Reshaping a helical minibinder against a DUF1878 protein

The site on this DUF1878 domain-containing protein from Bacillales posed a problem of mixed chemistry. Its helical surface set leucines, an isoleucine and phenylalanines among charged and polar side chains, so a binder had to cover greasy patches while leaving the polar groups access to water or a suitable partner. All structures and outcomes described here were computed from models of the interface, and none was measured.

Target sequence: MREGLTLEEQIDYLDFRQRLLFHNSDFDRLIFDHDITREENSAISEVLATFRQRIENDEDVIGSQFEQAIYDAVPYVFGNYHFAESLAQNAHSEGRYEEVFETLYGNAPKFQHYMNNRD

Starting 68-residue minibinder: GKTLAERYKEELKREIEEVFKNSPYPYEEAENVLEKYKPKLKDWDDEFIYEFYKEFEAVIRKGREELQ

In silico complex, binder last:
């Protein structure tokens, strides 16, 4: 649960969590389990979109840059690189922003089992 | 005496627990249960709505954990 929210913000937060529970995708479960707010979820989506755009523009990108962008968007998860990796991976497995995970992490040894069995 | 609001919270809890115990589609049916109560919440103050949503989430989380 999140602290420091007004009553109205707490109601919105719980309403958002209900929607995550009902959809229950791997991405939604990750967002729920890390106590992410509706606004933070939107900021995460913006980071994914930004990195997609950078890749489409032939910019060089690496995982640490994505991870830092996630921390900047959601200070609450600062330093949790596993969370950032999981965001990209779960989006990929659901057919969203696929090139982001592939470019940033697709050649990493730890993800080769996933990459070999994706689809 | 229990108030009407307290009765709704107890009914919600019982209905959700039954859904997770017996339903092959617990998330869809839990959503249907909640949507039945949402129109009734209009007449309640924000503090009670907050407590109702907290109870709902607590019951769902327990159901999810028991399915794993």
């Amino acid at each position: 649960m999140r602290e420091g929210l007004t009553l109205e913000e707490q109601i919105d937060y719980l309403d958002f969590r209900q929607r995550l529970l009902f959809h229950n995708s791997d991405f939604d479960r990750l967002i729920f389990d890390h106590d992410i707010t509706r606004e933070e979820n939107s900021a995460i989506s913006e980071v994914l979109a930004t990195f997609r755009q950078r890749i489409e523009n032939d910019e060089d990108v690496i995982g640490s840059q994505f991870e830092q962008a996630i921390y900047d968007a959601v200070p609450y998860v600062f330093g949790n690189y596993h969370f950032a990796e999981s965001l990209a991976q779960n989006a990929h497995s659901e057919g969203r922003y696929e090139e982001v995970f592939e470019t940033l992490y697709g050649n990493a040894p730890k993800f080769q089992h996933y990459m070999n069995n994706r689809d | 005496g229990k108030t009407l609001a307290e009765r709704y919270k107890e009914e919600l809890k019982r209905e959700i627990e039954e859904v997770f115990k017996n339903s092959p589609y617990p998330y869809e049916e839990a959503e249907n249960v909640l949507e039945k109560y949402k129109p009734k919440l209009k007449d309640w103050d924000d503090e009670f709505i907050y407590e109702f949503y907290k109870e709902f989430e607590a019951v769902i989380r327990k159901g999810r954990e028991e399915l794993q």

The binder's third helix initially ran from target Leu7 and Ile11 at one end of the site to Leu21 and Phe32 at the other. Its second helix met target Asp15, Gln18 and Phe22. Each step edited the current lead, meaning the best binder design up to that point.

The first step changed leucine 12 to alanine and arginine 61 to leucine, giving a better predicted binder. Binder Arg61 had touched target Phe32 but sat near the like charge of target Arg17. Leucine kept the Phe32 contact and added target Leu21, plausibly trading repulsion for hydrophobic packing. Binder position 12 had no steady target contact in either form, though the edits were not tested apart. Both were carried forward.

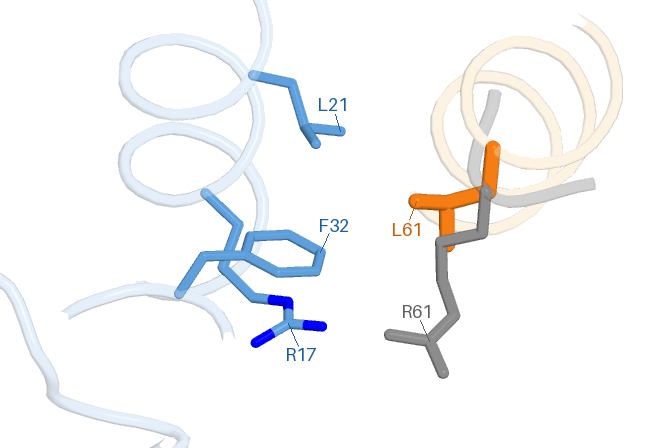
Arginine 61 to leucine beside target Arg17, Leu21 and Phe32, with the old side chain gray, the new one orange and target residues blue. Each close-up shows one of several predicted models, with close polar atoms joined by dashes; the text goes by what most predictions agree on, which may be fewer bonds.

Changing tyrosine 53 to arginine and glutamate 57 to glycine made a far poorer predicted binder. The tyrosine had lain against target Leu14 and hydrogen-bonded to Asp15, while the glutamate had formed a salt bridge with target Arg17. The variant adopted a different pose, with its new arginine near target Arg19 and its glycine making no steady contact. Losing those polar partnerships while adding positive charge probably hurt.

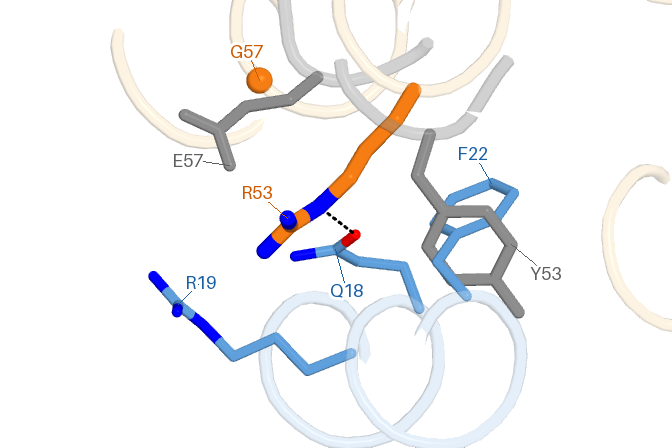
Tyrosine 53 to arginine and glutamate 57 to glycine near target Gln18, Arg19 and Phe22, with the old binder laid onto the new pose.

A poorer predicted binder came from glutamate 31 to phenylalanine, aspartate 46 to glycine and glutamate 47 to lysine. The new ring reached target Arg19 and Phe22, but binder Tyr27, Ala30 and Leu34 all lost Phe22, suggesting crowding. Glycine gave up most of the aspartate's contact with target Leu7 and Ile11, and binder position 47 remained peripheral.

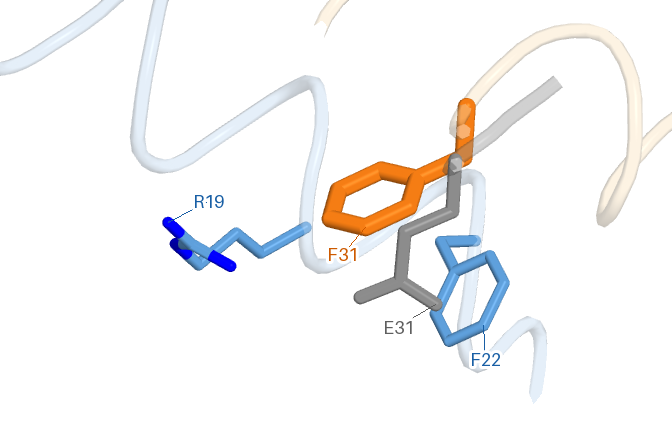
Glutamate 31 to phenylalanine beside target Arg19 and Phe22.

Together, alanine 30 to arginine, leucine 34 to methionine and arginine 64 to valine produced a much poorer predicted binder. In the current lead, Ala30 and Leu34 both rested against target Phe22. A long, charged arginine may have fitted badly there, but the variant could not be placed reliably, so its contacts offered no explanation.

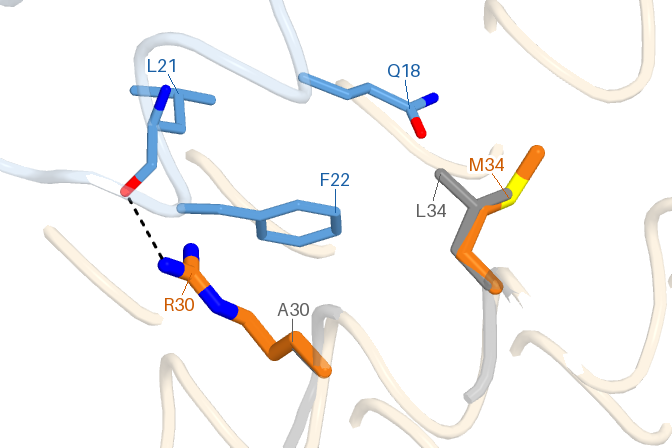
Leucine 34 to methionine and alanine 30 to arginine, with target Gln18, Leu21 and Phe22.

With glutamate 31 to serine and tyrosine 50 to leucine, the design was a poorer predicted binder. Serine still touched target Phe22, although neighboring binder Ala30 no longer did. Leucine retained the tyrosine's contacts with target Gln10 and Leu14 and exchanged Leu7 for Ile11. The smaller side chains may have covered the site less fully.

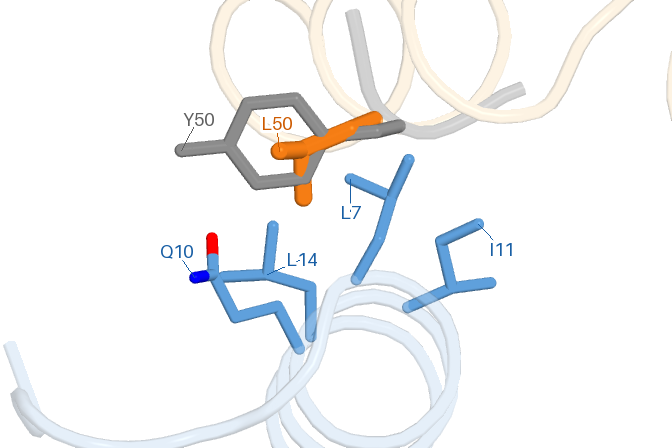
Tyrosine 50 to leucine among target Leu7, Gln10, Ile11 and Leu14.

Lysine 38 to arginine yielded a comparable predicted binder, and the current lead stayed in place. Either side chain formed a salt bridge with target Asp15, and the arginine also lay near positively charged target Arg19. The larger charged group apparently added little to a pairing that lysine already supplied.

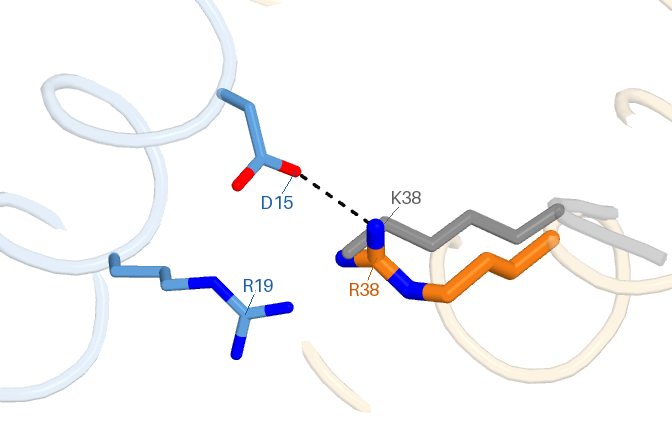
Lysine 38 to arginine beside target Asp15 and Arg19.

The next step combined glutamate 31 to serine, tyrosine 50 to leucine and isoleucine 60 to methionine, and the result was a better predicted binder. Because the first two edits had been unfavorable as a pair, methionine made the difference in this setting. It touched target Leu21 and Phe22 just as isoleucine had, but its longer, flexible chain may have settled against them more comfortably. Binder Glu57 also gained a hydrogen bond to target Gln18. All three edits entered the current lead.

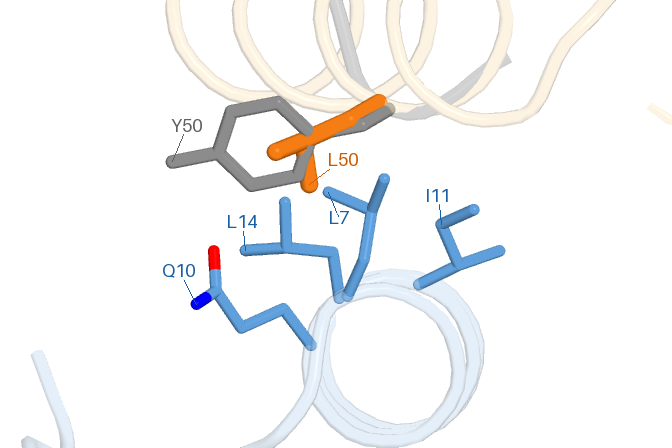
Tyrosine 50 to leucine, shown with target Leu7, Gln10, Ile11 and Leu14.

Leucine 34 to methionine, phenylalanine 56 to histidine and glutamate 57 to histidine left a far poorer predicted binder. Binder Leu34 and Phe56 had both covered target Gln18 and Phe22, whereas Met34 kept only Gln18 and His56 had no steady partner. Binder His57 hydrogen-bonded to target Arg17 in place of the salt bridge. New contacts elsewhere seemingly could not offset the thinner packing around Phe22 and the lost charge pair.

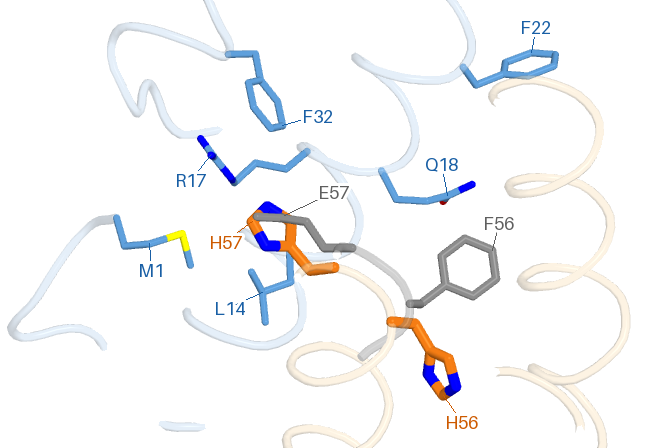
Glutamate 57 to histidine and phenylalanine 56 to histidine near target Leu14, Arg17, Gln18 and Phe22.

The design also became a much poorer predicted binder after glutamate 35 to lysine and glutamate 57 to valine. Binder Glu35 had paired with target Arg19, and binder Glu57 with target Arg17. Lysine found no steady contact, while valine lay against target Leu14, Gln18 and Phe32 without the old polar bonds. Nonpolar contact appeared to be an inadequate substitute for matching the target's arginines.

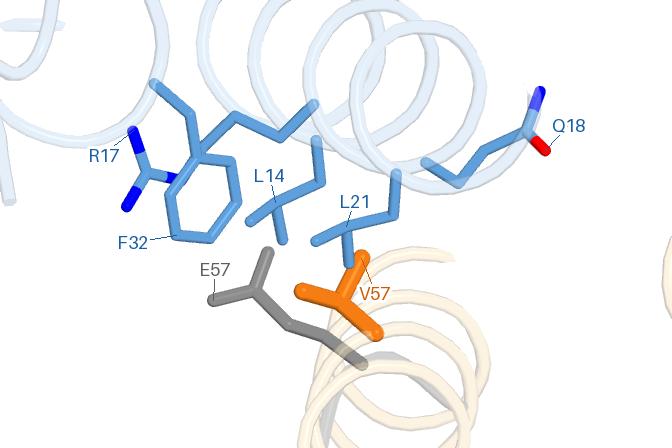
Glutamate 57 to valine among target Leu14, Arg17, Gln18 and Phe32.

Aspartate 46 to leucine, made alone, gave a better predicted binder. The aspartate had held a negative charge against hydrophobic target Leu7 and Ile11, with target Glu8 nearby. Leucine touched all of these, probably covering the patch without the cost of drawing a carboxylate out of water near another acid. This design became the current lead.

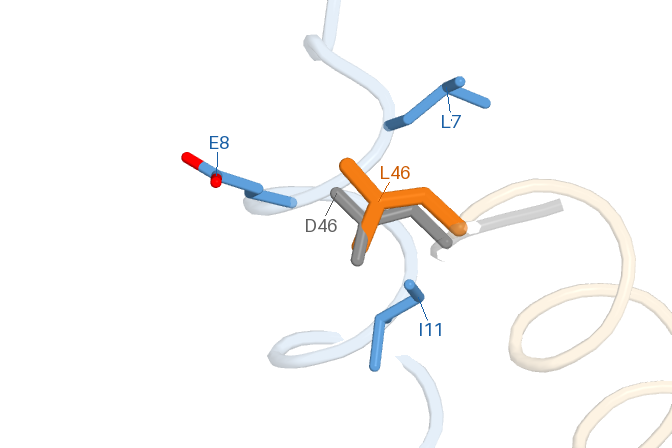
Aspartate 46 to leucine beside target Leu7, Glu8 and Ile11.

Changing isoleucine 49 to alanine resulted in a far poorer predicted binder. Isoleucine had rested on target Ile11, which alanine scarcely reached, and distant binder Tyr27 lost contact with target Asn24. The shorter side chain likely left a gap in the hydrophobic packing.

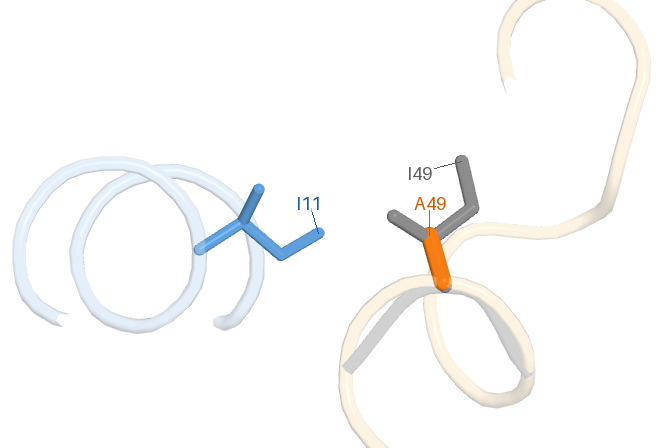
Isoleucine 49 to alanine beside target Ile11.

A much poorer predicted binder followed from serine 31 to glycine. Glycine only grazed target Phe22, where serine had made steady contact. Binder Ala30, Leu34 and Phe56 lost that ring too, although binder Glu28 gained it. Glycine tends to loosen helices, which could explain how so small an edit disturbed the whole cluster.

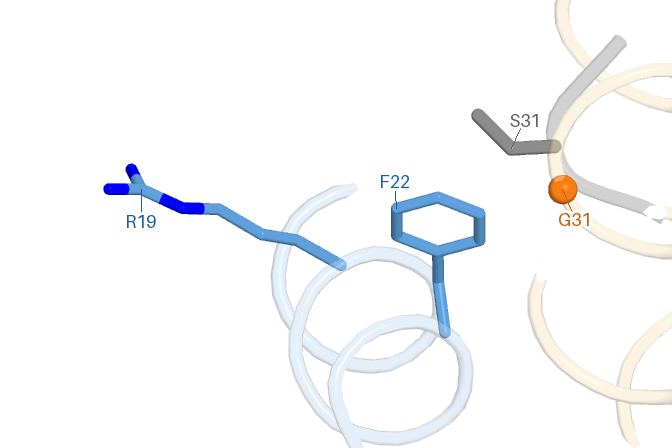
Serine 31 to glycine near target Arg19 and Phe22.

Glutamate 35 to aspartate, glutamate 47 to alanine and tyrosine 53 to phenylalanine added up to a far poorer predicted binder. No dependable pose emerged, leaving the cause uncertain. Phenylalanine lacked the hydroxyl with which binder Tyr53 could hydrogen-bond to target Asp15, and aspartate offered less reach toward target Arg19. Binder Glu47 had only brushed target Leu7.

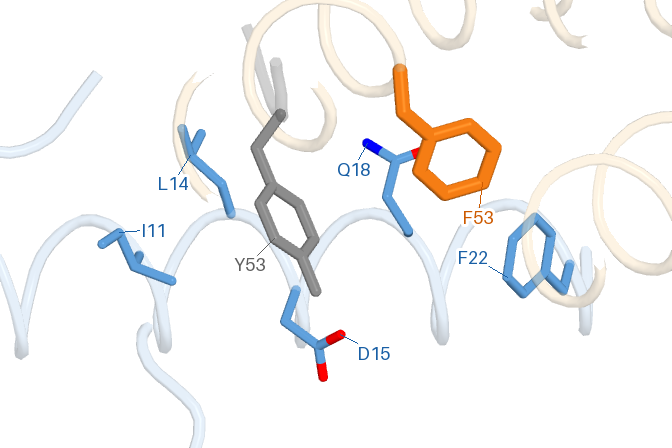
Tyrosine 53 to phenylalanine near target Ile11, Leu14, Asp15 and Gln18, with the variant laid onto the earlier design's pose.

Another step changed isoleucine 49 to valine, leucine 50 to serine and glutamate 57 to asparagine, making a much poorer predicted binder. Valine still met target Ile11, but serine gave up the leucine's packing on Gln10 and Ile11 for a hydrogen bond to Gln10. Asparagine bonded to the backbone of target Leu14, and the salt bridges to target Arg17 and Arg19 both disappeared. The new hydrogen bonds apparently did not repay those losses.

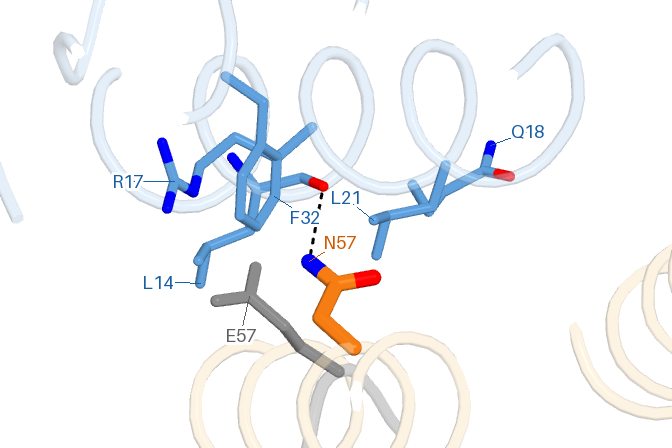
Glutamate 57 to asparagine among target Leu14, Arg17, Gln18 and Phe32.

The variant carrying leucine 50 to phenylalanine and glutamate 57 to tyrosine was a far poorer predicted binder. Phenylalanine extended the leucine's coverage to target Leu7 and Leu14. Tyrosine hydrogen-bonded to target Arg17 but gave up the salt bridge and the bond to Gln18, while binder Ala30 and Leu34 slipped off target Phe22. The added bulk may have strained the fit across the site.

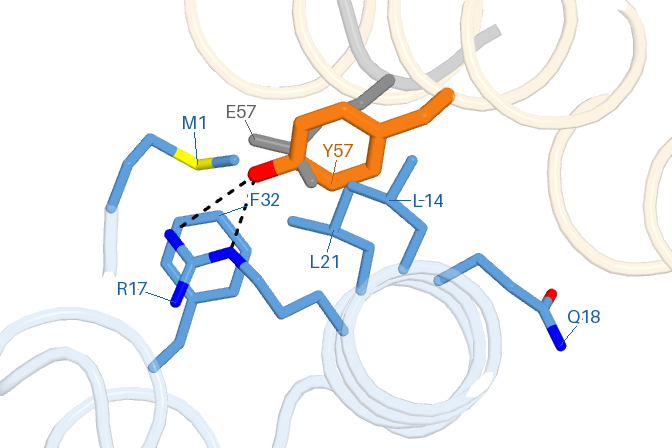
Glutamate 57 to tyrosine among target Leu14, Arg17, Gln18 and Phe32.

Pairing leucine 34 to tryptophan with glutamate 47 to aspartate gave a much poorer predicted binder. Leucine had touched target Gln18 and Phe22, whereas tryptophan lay against Leu14, Asp15 and Gln18 and hydrogen-bonded to Asp15. The pose shifted, perhaps to accommodate the ring, separating binder Glu35 from target Arg19 and binder Leu46 from target Leu7. The new aspartate had no steady target contact.

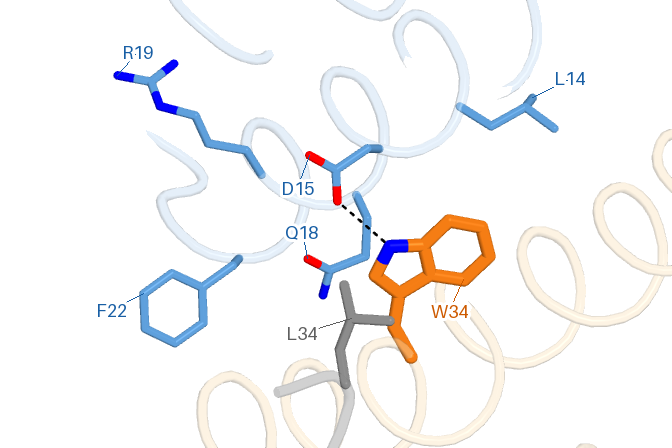
Leucine 34 to tryptophan near target Leu14, Asp15, Gln18 and Phe22.

On its own, serine 31 to aspartate made a far poorer predicted binder. Aspartate kept contact with target Phe22 and even gained a salt bridge to target Arg19, yet binder Ala30 and Leu34 lost Phe22. Phenylalanine and glycine at this position had come with the same losses, suggesting that the packing around that ring mattered more than an extra charge pair.

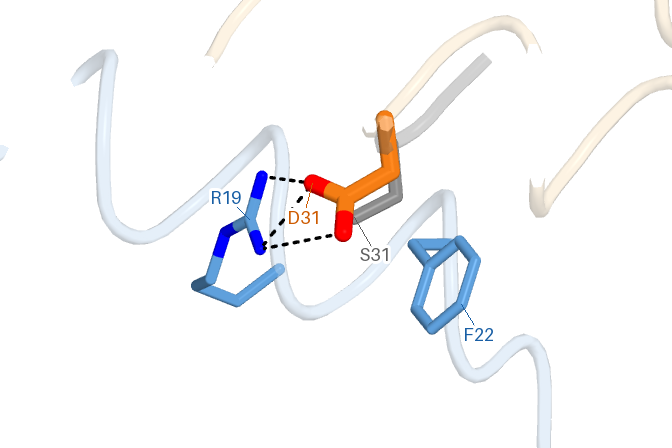
Serine 31 to aspartate beside target Arg19 and Phe22.

After isoleucine 49 to tryptophan, the design was a much poorer predicted binder. Tryptophan still touched target Ile11, and the only loss was between binder Ala30 and target Phe22, so the contacts explained little. Taken with the alanine result, this suggested a space suited to a medium-sized side chain.

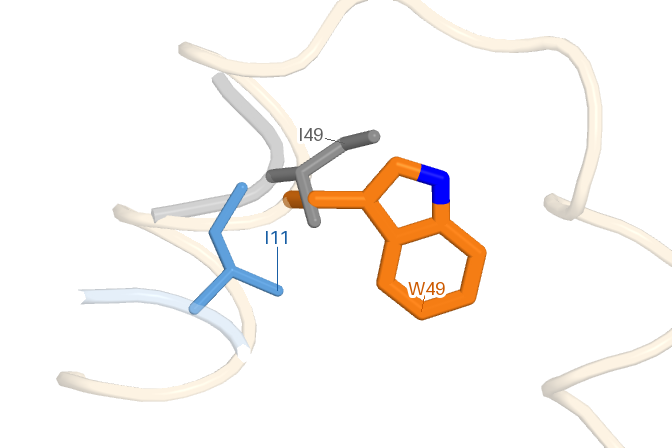
Isoleucine 49 to tryptophan beside target Ile11.

Alanine 30 to tyrosine with leucine 50 to methionine produced a far poorer predicted binder. The alanine had sat against target Phe22 and the leucine against target Gln10 and Ile11, but the variant's placement was too uncertain to assign new contacts. Both designs with a large residue at binder position 30 behaved this way, hinting at limited room, although each carried other edits.

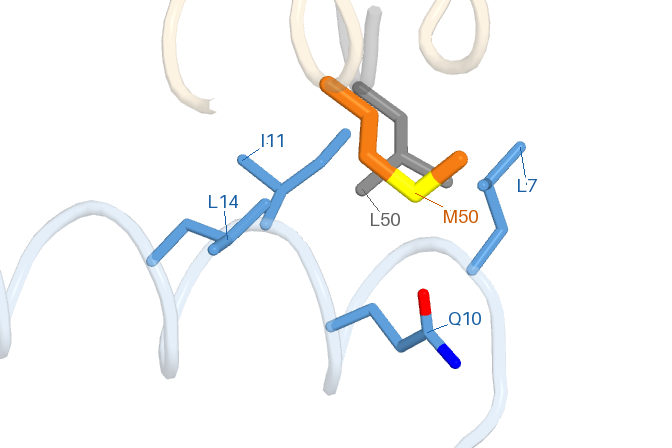
Leucine 50 to methionine with target Leu7, Gln10, Ile11 and Leu14.

The best design overall was the one reached with aspartate 46 to leucine, a far better predicted binder than the start, with a confidently modelled interface. It also carried leucine 12 to alanine, glutamate 31 to serine, tyrosine 50 to leucine, isoleucine 60 to methionine and arginine 61 to leucine.

Final sequence: GKTLAERYKEEAKREIEEVFKNSPYPYEEASNVLEKYKPKLKDWDLEFILEFYKEFEAVMLKGREELQ

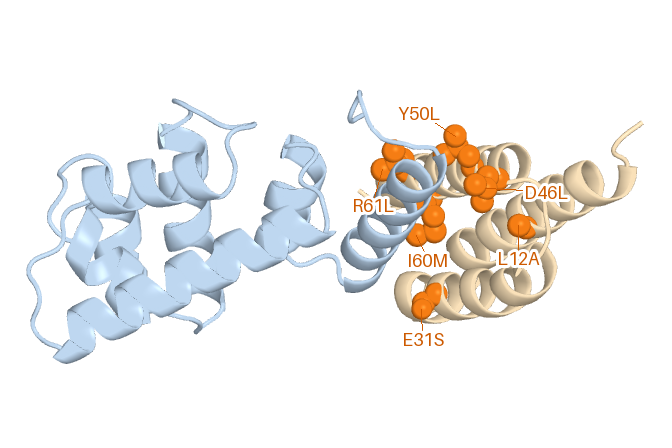
The whole final complex, with the target pale blue, the binder pale orange and side chains that differ from the start as orange spheres.

The predictions favored a binder with well-fitted hydrophobic side chains at both ends of the site. Binder Leu46, Ile49 and Leu50 covered the patch around target Ile11, with position 49 accepting neither alanine nor tryptophan, while binder Met60 and Leu61 covered target Leu21, Phe22 and Phe32. Target Phe22 was best surrounded by the binder's small Ala30 and Ser31 together with Tyr27, Leu34 and Phe56. Ser31 and Leu50 belonged to the best combination but were never shown to be gains over the starting residues.

In the middle, the predictions favored matched polar partners: binder Glu57 for target Arg17 and Gln18, binder Glu35 for target Arg19, and binder Tyr53 plus lysine or arginine at 38 for target Asp15. Most of that evidence came from combined edits. The modelled results argued against charged residues at binder positions 46 and 61, glycine or aspartate at 31, and probably large side chains at 30 or tryptophan at 34. They also argued against gaining a new contact at the expense of the packing around target Phe22 or the salt bridge to target Arg17.